# Mutating a minibinder against an Anoxybacillus HicB-like antitoxin

The target is the HicB-like antitoxin of toxin-antitoxin system domain-containing protein from Anoxybacillus.

Target sequence: MAVYQFYAIIQKDEEDDGYIVTFPDLDNCFTYGETLVEAVEMAEDVLLTMLDYMEEIGEDIPVASSVEKFKELLPSGASLVNIEIDTDTLTNVS

Starting binder sequence: QNLLVVFFDRNGRRLSMDEMLRVAKEEGLEDPARMIEKLREMIEDPGRSMREIIKFAGDLKKSLRKYGFRMFMREQ

Co-folded model of the target and the binder:
Amino acid sequence: MAVYQFYAIIQKDEEDDGYIVTFPDLDNCFTYGETLVEAVEMAEDVLLTMLDYMEEIGEDIPVASSVEKFKELLPSGASLVNIEIDTDTLTNVS
Amino acid sequence: QNLLVVFFDRNGRRLSMDEMLRVAKEEGLEDPARMIEKLREMIEDPGRSMREIIKFAGDLKKSLRKYGFRMFMREQ
């Protein structure tokens, strides 16, 4: 059973009306949404897709950090969102 | 930086960028096809900022999702 939780940092892009999503514990994982709601949806999708790929190829998945690690690093106006996904969901219906 | 872009068809099978482009053209998905060609150009451009690539890849991801395709991009 592979349930993962990672924090996403969602920042409004100052040059556009959109939001950039990064995962502090996953240097290589990022996405973008035009609204905050869409950015959260994209964060869930990219996290699920990337982690499922990493499991498939046998790449090590890092241990998620606690919220305390990110409190002092959160930029002004950014949102910290806990994203929980279960990679077994892709092998099960819905 | 070296970027890996992975696409997935509606059945969850991996597609390369060339394969995804071919599928998009075959299905007449003009916007995704144009955007895939643009993304390739942006990745090959040494002067293109990573911020610009991330934002454009997000737009492409959104466009592909409407037709049932998924993608992610990662730095290697």

All structures and binding outcomes here come from computation rather than measurement.

## 1. K61E/E75D

The candidate is K61E/E75D, and it is predicted to bind more loosely than the starting design. Binder K61, on helix 3, forms a salt bridge with target D45, while binder E75, on strand 3, makes a backbone hydrogen bond to target N28. The mutant cannot be placed reliably, so repulsion between E61 and that aspartate is only a plausible cause.

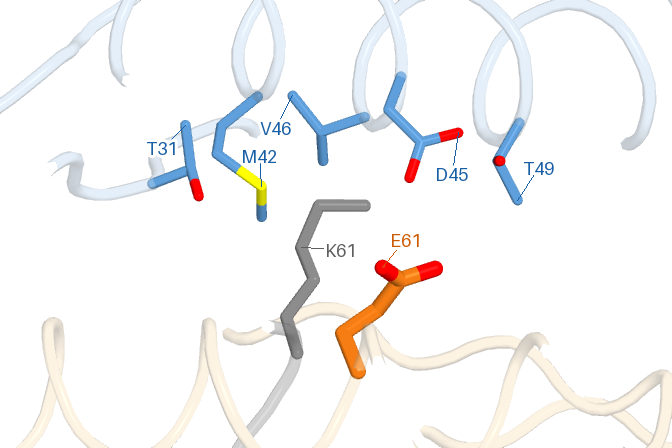
K61E near target M42, D45 and V46, with the old side chain gray, the new one orange and target residues blue. These views use one predicted model apiece and draw its polar contacts as dashes; the discussion ignores those that don't recur across predictions.

## 2. R51V/I54W

The binder is changed by R51V/I54W, with no net effect on predicted binding. On helix 3, V51 gives up the arginine's contact with target I20, and W54 rests against target F30 as isoleucine does. The larger ring brings no evident benefit in this pairing, and the starting design stays.

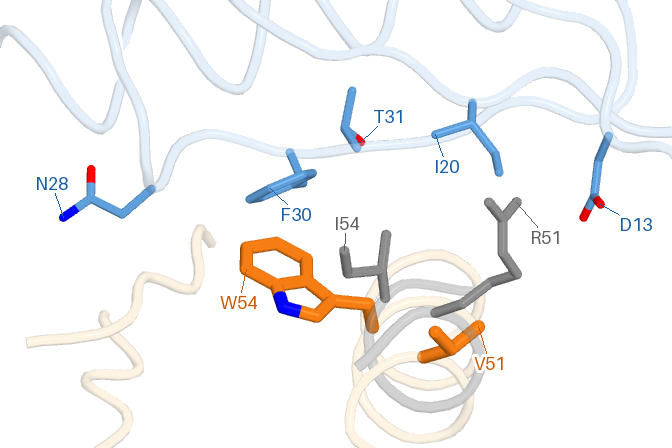
R51V/I54W near target D13, I20 and F30.

## 3. L4W/R74Y

After L4W/R74Y, the binder is expected to lose affinity relative to the start. Binder L4, on strand 1, only grazes target Y53, whereas R74, on strand 3, lies against target N28 and M50 and pairs with E59. Tyrosine cannot supply that charge, which may explain the loss, though the mutant's binding geometry is uncertain.

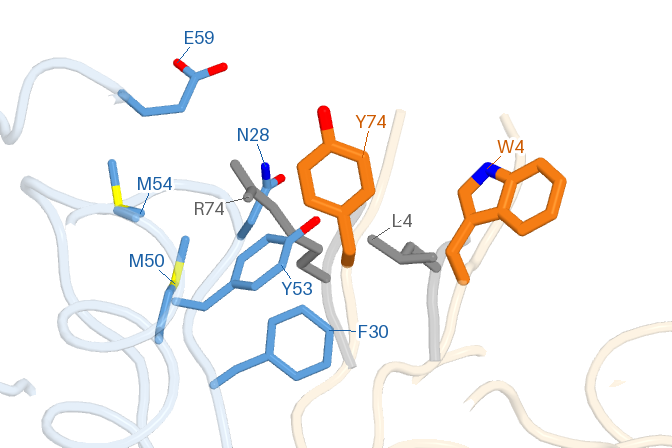
L4W/R74Y near target N28, M50, Y53 and E59.

## 4. I54V/F72E

Under evaluation is I54V/F72E, a looser predicted binder than the start. Binder F72, on strand 3, covers target T49, M50 and Y53, and binder I54 meets target F30. No dependable arrangement emerges for the mutant. Burying a carboxylate on a largely nonpolar patch is probably costly, but the shorter V54 may contribute too.

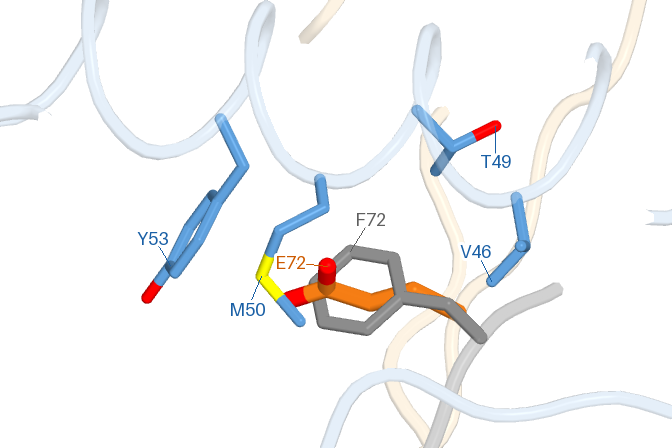
F72E near target T49, M50 and Y53.

## 5. R14I/I54L/M73Y

The binder takes on R14I/I54L/M73Y, and predicted binding is impaired. In the starting design, R14 on strand 2 leans on target Y53, while binder I54 and M73 both touch target F30. All three mutations alter neighbors of these aromatic rings, but without a trustworthy model of the complex, none can be singled out.

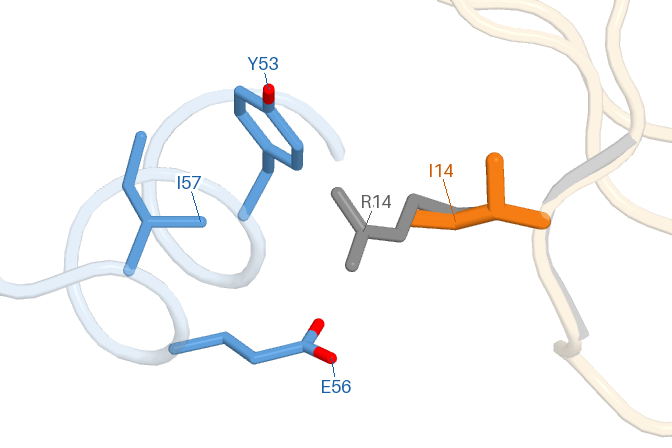
R14I, laid onto the earlier design's pose, near target Y53, E56 and I57.

## 6. I54E/D59I

After I54E/D59I, computed affinity falls below that of the start. Binder D59, on helix 3, sits close to the like-charged target E34, so removing its charge might help. However, I54E puts an acid where a hydrophobic side chain meets target F30. That likely outweighs any relief, although the new contacts are unresolved.

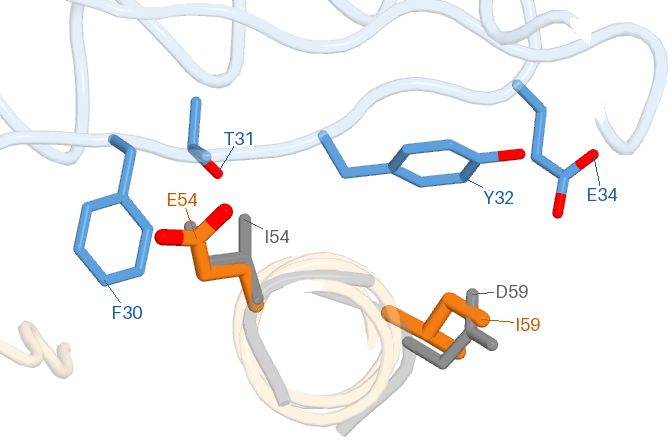
I54E/D59I near target F30, Y32 and E34.

## 7. K25R/F72V

This candidate, K25R/F72V, is predicted to bind about as tightly as the start. Binder position 25, on helix 1, has no lasting target contact either way. Binder V72 keeps target T49 and M50 but no longer reaches Y53, suggesting that a small nonpolar side chain suffices. Neither mutation is kept.

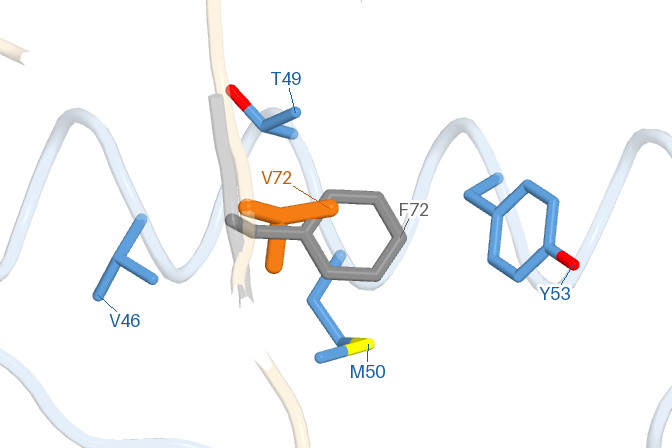
F72V near target T49, M50 and Y53.

## 8. F8A/K61R/F72M

Changing the binder by F8A/K61R/F72M leaves predicted binding about level. On strand 1, A8 loses the contact with target T49. Binder R61 retains the salt bridge to target D45, adding a hydrogen bond to T31 and packing against M42 and V46. Binder M72 preserves the phenylalanine's contacts, and L4 settles against target Y53. Gains and losses may cancel, and the starting design stays.

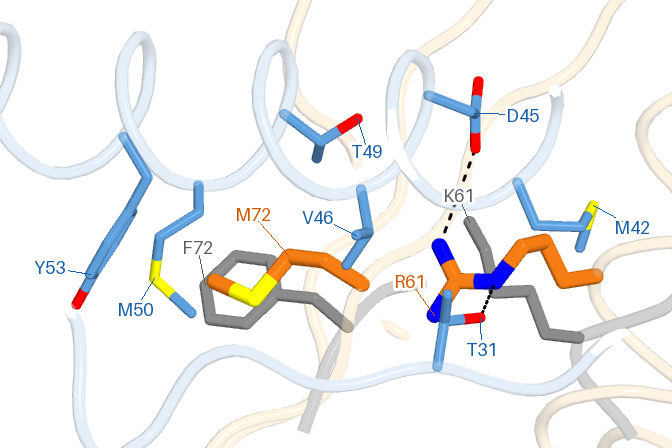
K61R/F72M near target T31, D45, M50 and Y53.

## 9. D59R/S63E

After D59R/S63E, the binder shows a predicted gain in affinity. Where D59 faces the negative charge of target E34, R59 forms a salt bridge with target D16 and both packs against and hydrogen-bonds to Y32. Binder K55 also picks up target I20, and binder K61 picks up target V46.

Binder position 63 has no stable target contact before or after, so the charge reversal at 59 is the likelier cause, though it is not tested alone. Both mutations carry forward.

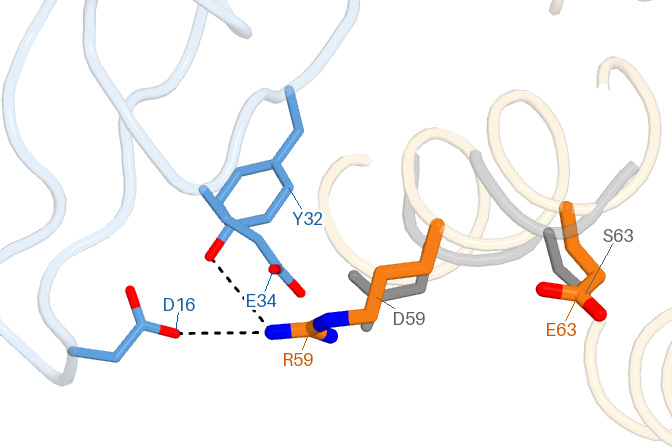
D59R/S63E near target D16, Y32 and E34.

## 10. K61H/R70Q/R74S

Next is K61H/R70Q/R74S, modelled as a looser binder than the best design so far. Binder H61 trades the salt bridge with target D45 for hydrogen bonds to T31 and D45. On strand 3, Q70 loses the salt bridge to target D45 and the hydrogen bond to T49, while binder S74 loses target E59 and M50 and only brushes N28. Removing so much positive charge opposite an acidic surface plausibly explains the decline.

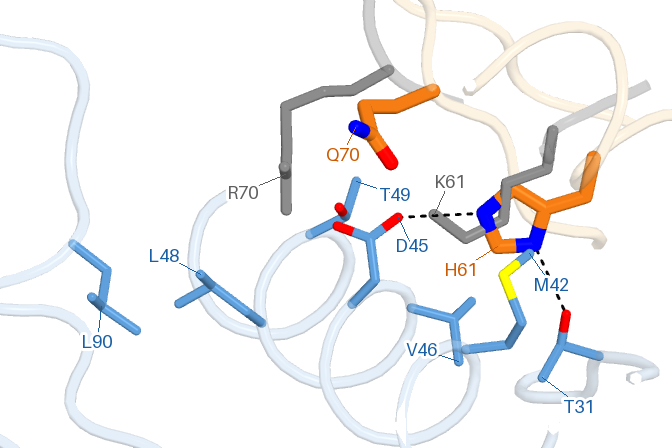
K61H/R70Q near target T31, D45 and T49.

## 11. K61Q/F72V

The binder is changed by K61Q/F72V, and predicted binding is enhanced. Binder Q61 replaces the salt bridge with hydrogen bonds to target T31 and D45 and still touches M42. V72 lets go of target Y53, but binder V6 and R74 now meet that ring. Binder K62 gains target M42, while binder R59 loses its hydrogen bond to target Y32.

Since F72V appears in a neutral pair in candidate 7, the glutamine may be what helps, its amide suiting both a hydroxyl and a carboxylate. Both mutations carry forward.

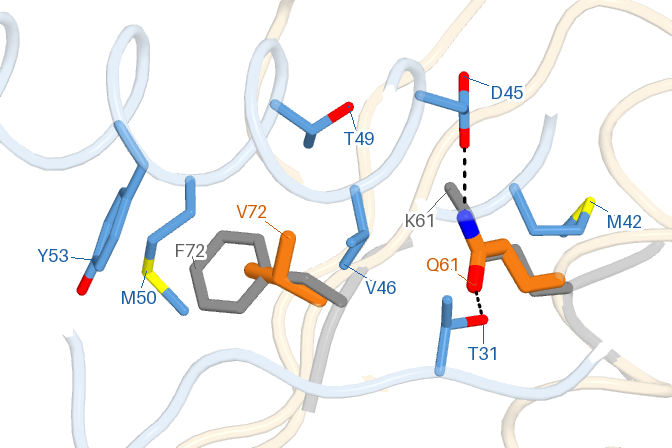
K61Q/F72V near target T31, D45, T49 and M50.

## 12. R51Y/Q61K

After R51Y/Q61K, the binder shows a large predicted loss in affinity. In the best design so far, R51 forms salt bridges with target D13 and E15; tyrosine offers only a hydrogen bond to D13 and continued contact with I20. Binder K61 regains its salt bridge but forfeits the glutamine's hydrogen bonds, and K62 slips off target M42. Either mutation could be responsible, and both are dropped.

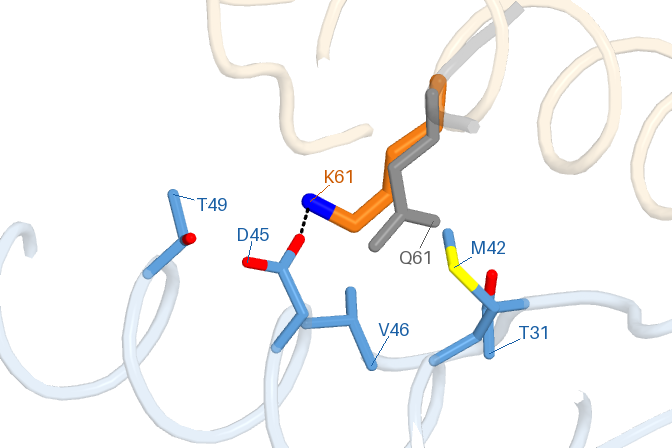
Q61K near target T31, M42 and D45.

## 13. V5A/M35K

The candidate is V5A/M35K, and it is predicted to bind more tightly than the best design so far. Neither binder position, on strand 1 and helix 2 respectively, holds a target contact before or after. Binder Q61 even loses its packing against target M42 and its hydrogen bond to D45. The contacts do not explain the gain. Both mutations carry forward.

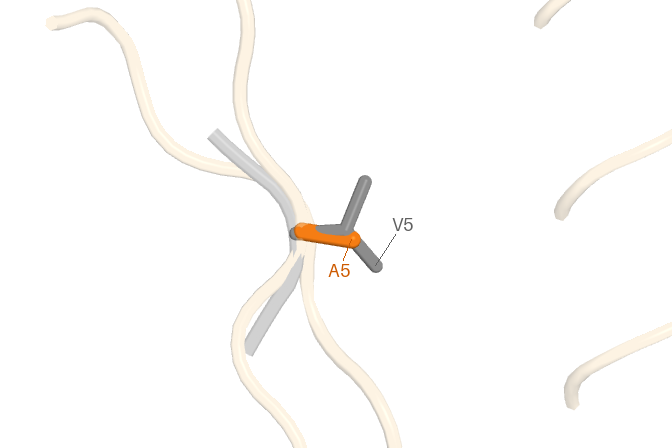
V5A, with no target residue close enough to be drawn.

## 14. F8I/E41R

Introducing F8I/E41R has no net effect on computed binding. Binder F8 rests on target T49 and Y53, whereas isoleucine merely skims T49. Binder position 41, on helix 2, makes no persistent target contact. As in candidate 8, the ring at position 8 seems dispensable. Neither mutation is kept.

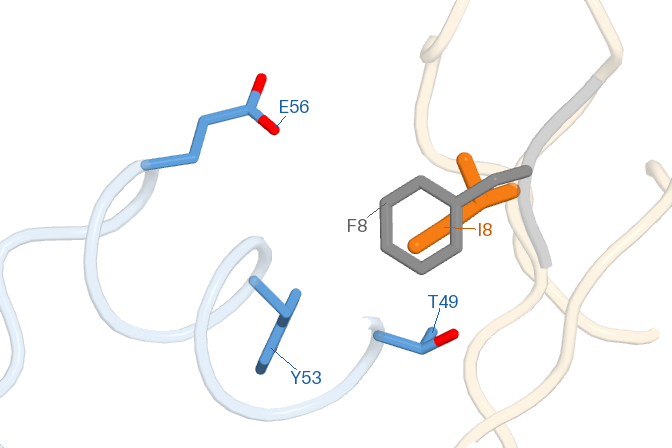
F8I near target T49, Y53 and E56.

## 15. I54Q/R74H

After I54Q/R74H, expected affinity drops below that of the best design so far. Binder Q54 still touches target F30 but loses I20, and the binder's own M50 also leaves F30. Binder H74 keeps target Y53 but loses target M50 and the salt bridge to E59. Poorer hydrophobic packing and the missing charge pair may both matter.

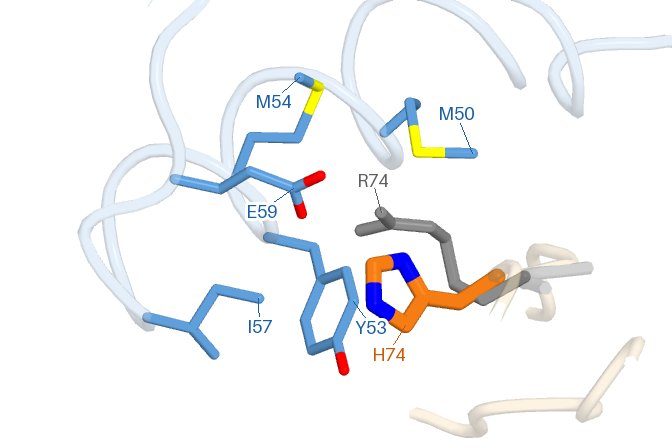
R74H near target M50, Y53 and E59.

## 16. V6W/R59K

Under evaluation is V6W/R59K, predicted to bind far more loosely than the best design so far. Binder K59 stays against target Y32 but lacks the arginine's salt bridges to D16 and E34. Binder W6 touches target Y53 as valine does, while binder R74 loses that ring and V72 gains target V46. Arginine's broad guanidinium may span the two acids better than lysine's amine, and tryptophan may crowd its neighbors, but the effects are not separated.

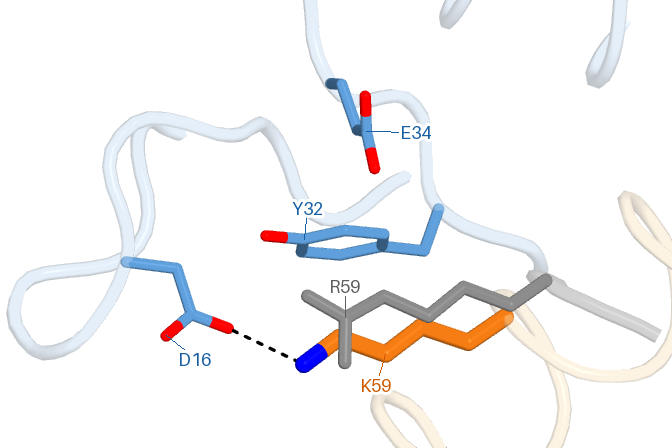
R59K near target D16, Y32 and E34.

## 17. L4R/E37L/E44A

The binder is changed by L4R/E37L/E44A, and predicted binding improves. Binder L4 has no stable target contact at this stage, whereas R4 hydrogen-bonds to target Y53. Positions 37 and 44, on binder helix 2, hold no target contact in either form. The new bond may help, as may a more positive net charge opposite an acidic target. All three mutations are kept.

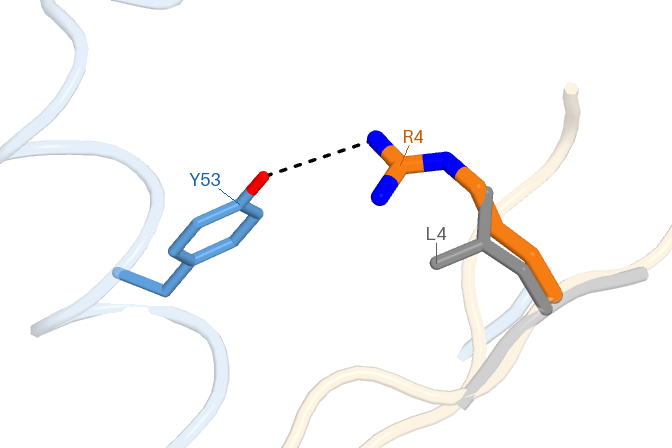
L4R near target Y53.

## The final design and what the target favors

Candidate 17 is the best design overall and is predicted to bind far better than the start. It carries L4R/V5A/M35K/E37L/E44A/D59R/K61Q/S63E/F72V.

Final binder sequence: QNLRAVFFDRNGRRLSMDEMLRVAKEEGLEDPARKILKLREMIADPGRSMREIIKFAGRLQKELRKYGFRMVMREQ

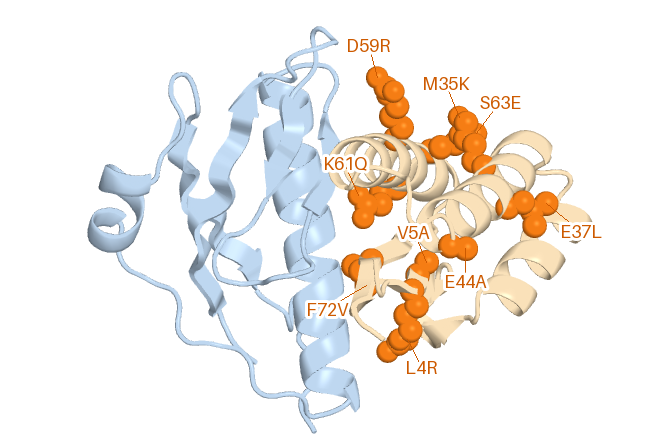
The whole final complex, with the target pale blue, the binder pale orange and side chains that differ from the start as orange spheres.

The predictions favor an interface carried by binder helix 3 and strand 3, with long basic side chains facing the target's acids. Binder R51 pairs with target D13 and E15, K55 with target D13 and D16, R59 with target D16 and E34, K62 with target E38, and R74 with target E59. Binder position 61 is an exception, where neutral glutamine, hydrogen-bonded to target T31, appears preferable to lysine.

They also favor nonpolar side chains at binder positions 50, 54 and 73 against target F30, and at 72 against target T49 and M50, where valine is enough. Binder R4, V6, F8, R14 and R74 surround target Y53.

The predictions argue against acids at binder positions 54, 59, 61 and 72, glutamine at 54, and replacing R74 or R59, even with lysine in the latter case. Because every candidate combines mutations, these preferences for individual positions remain inferences.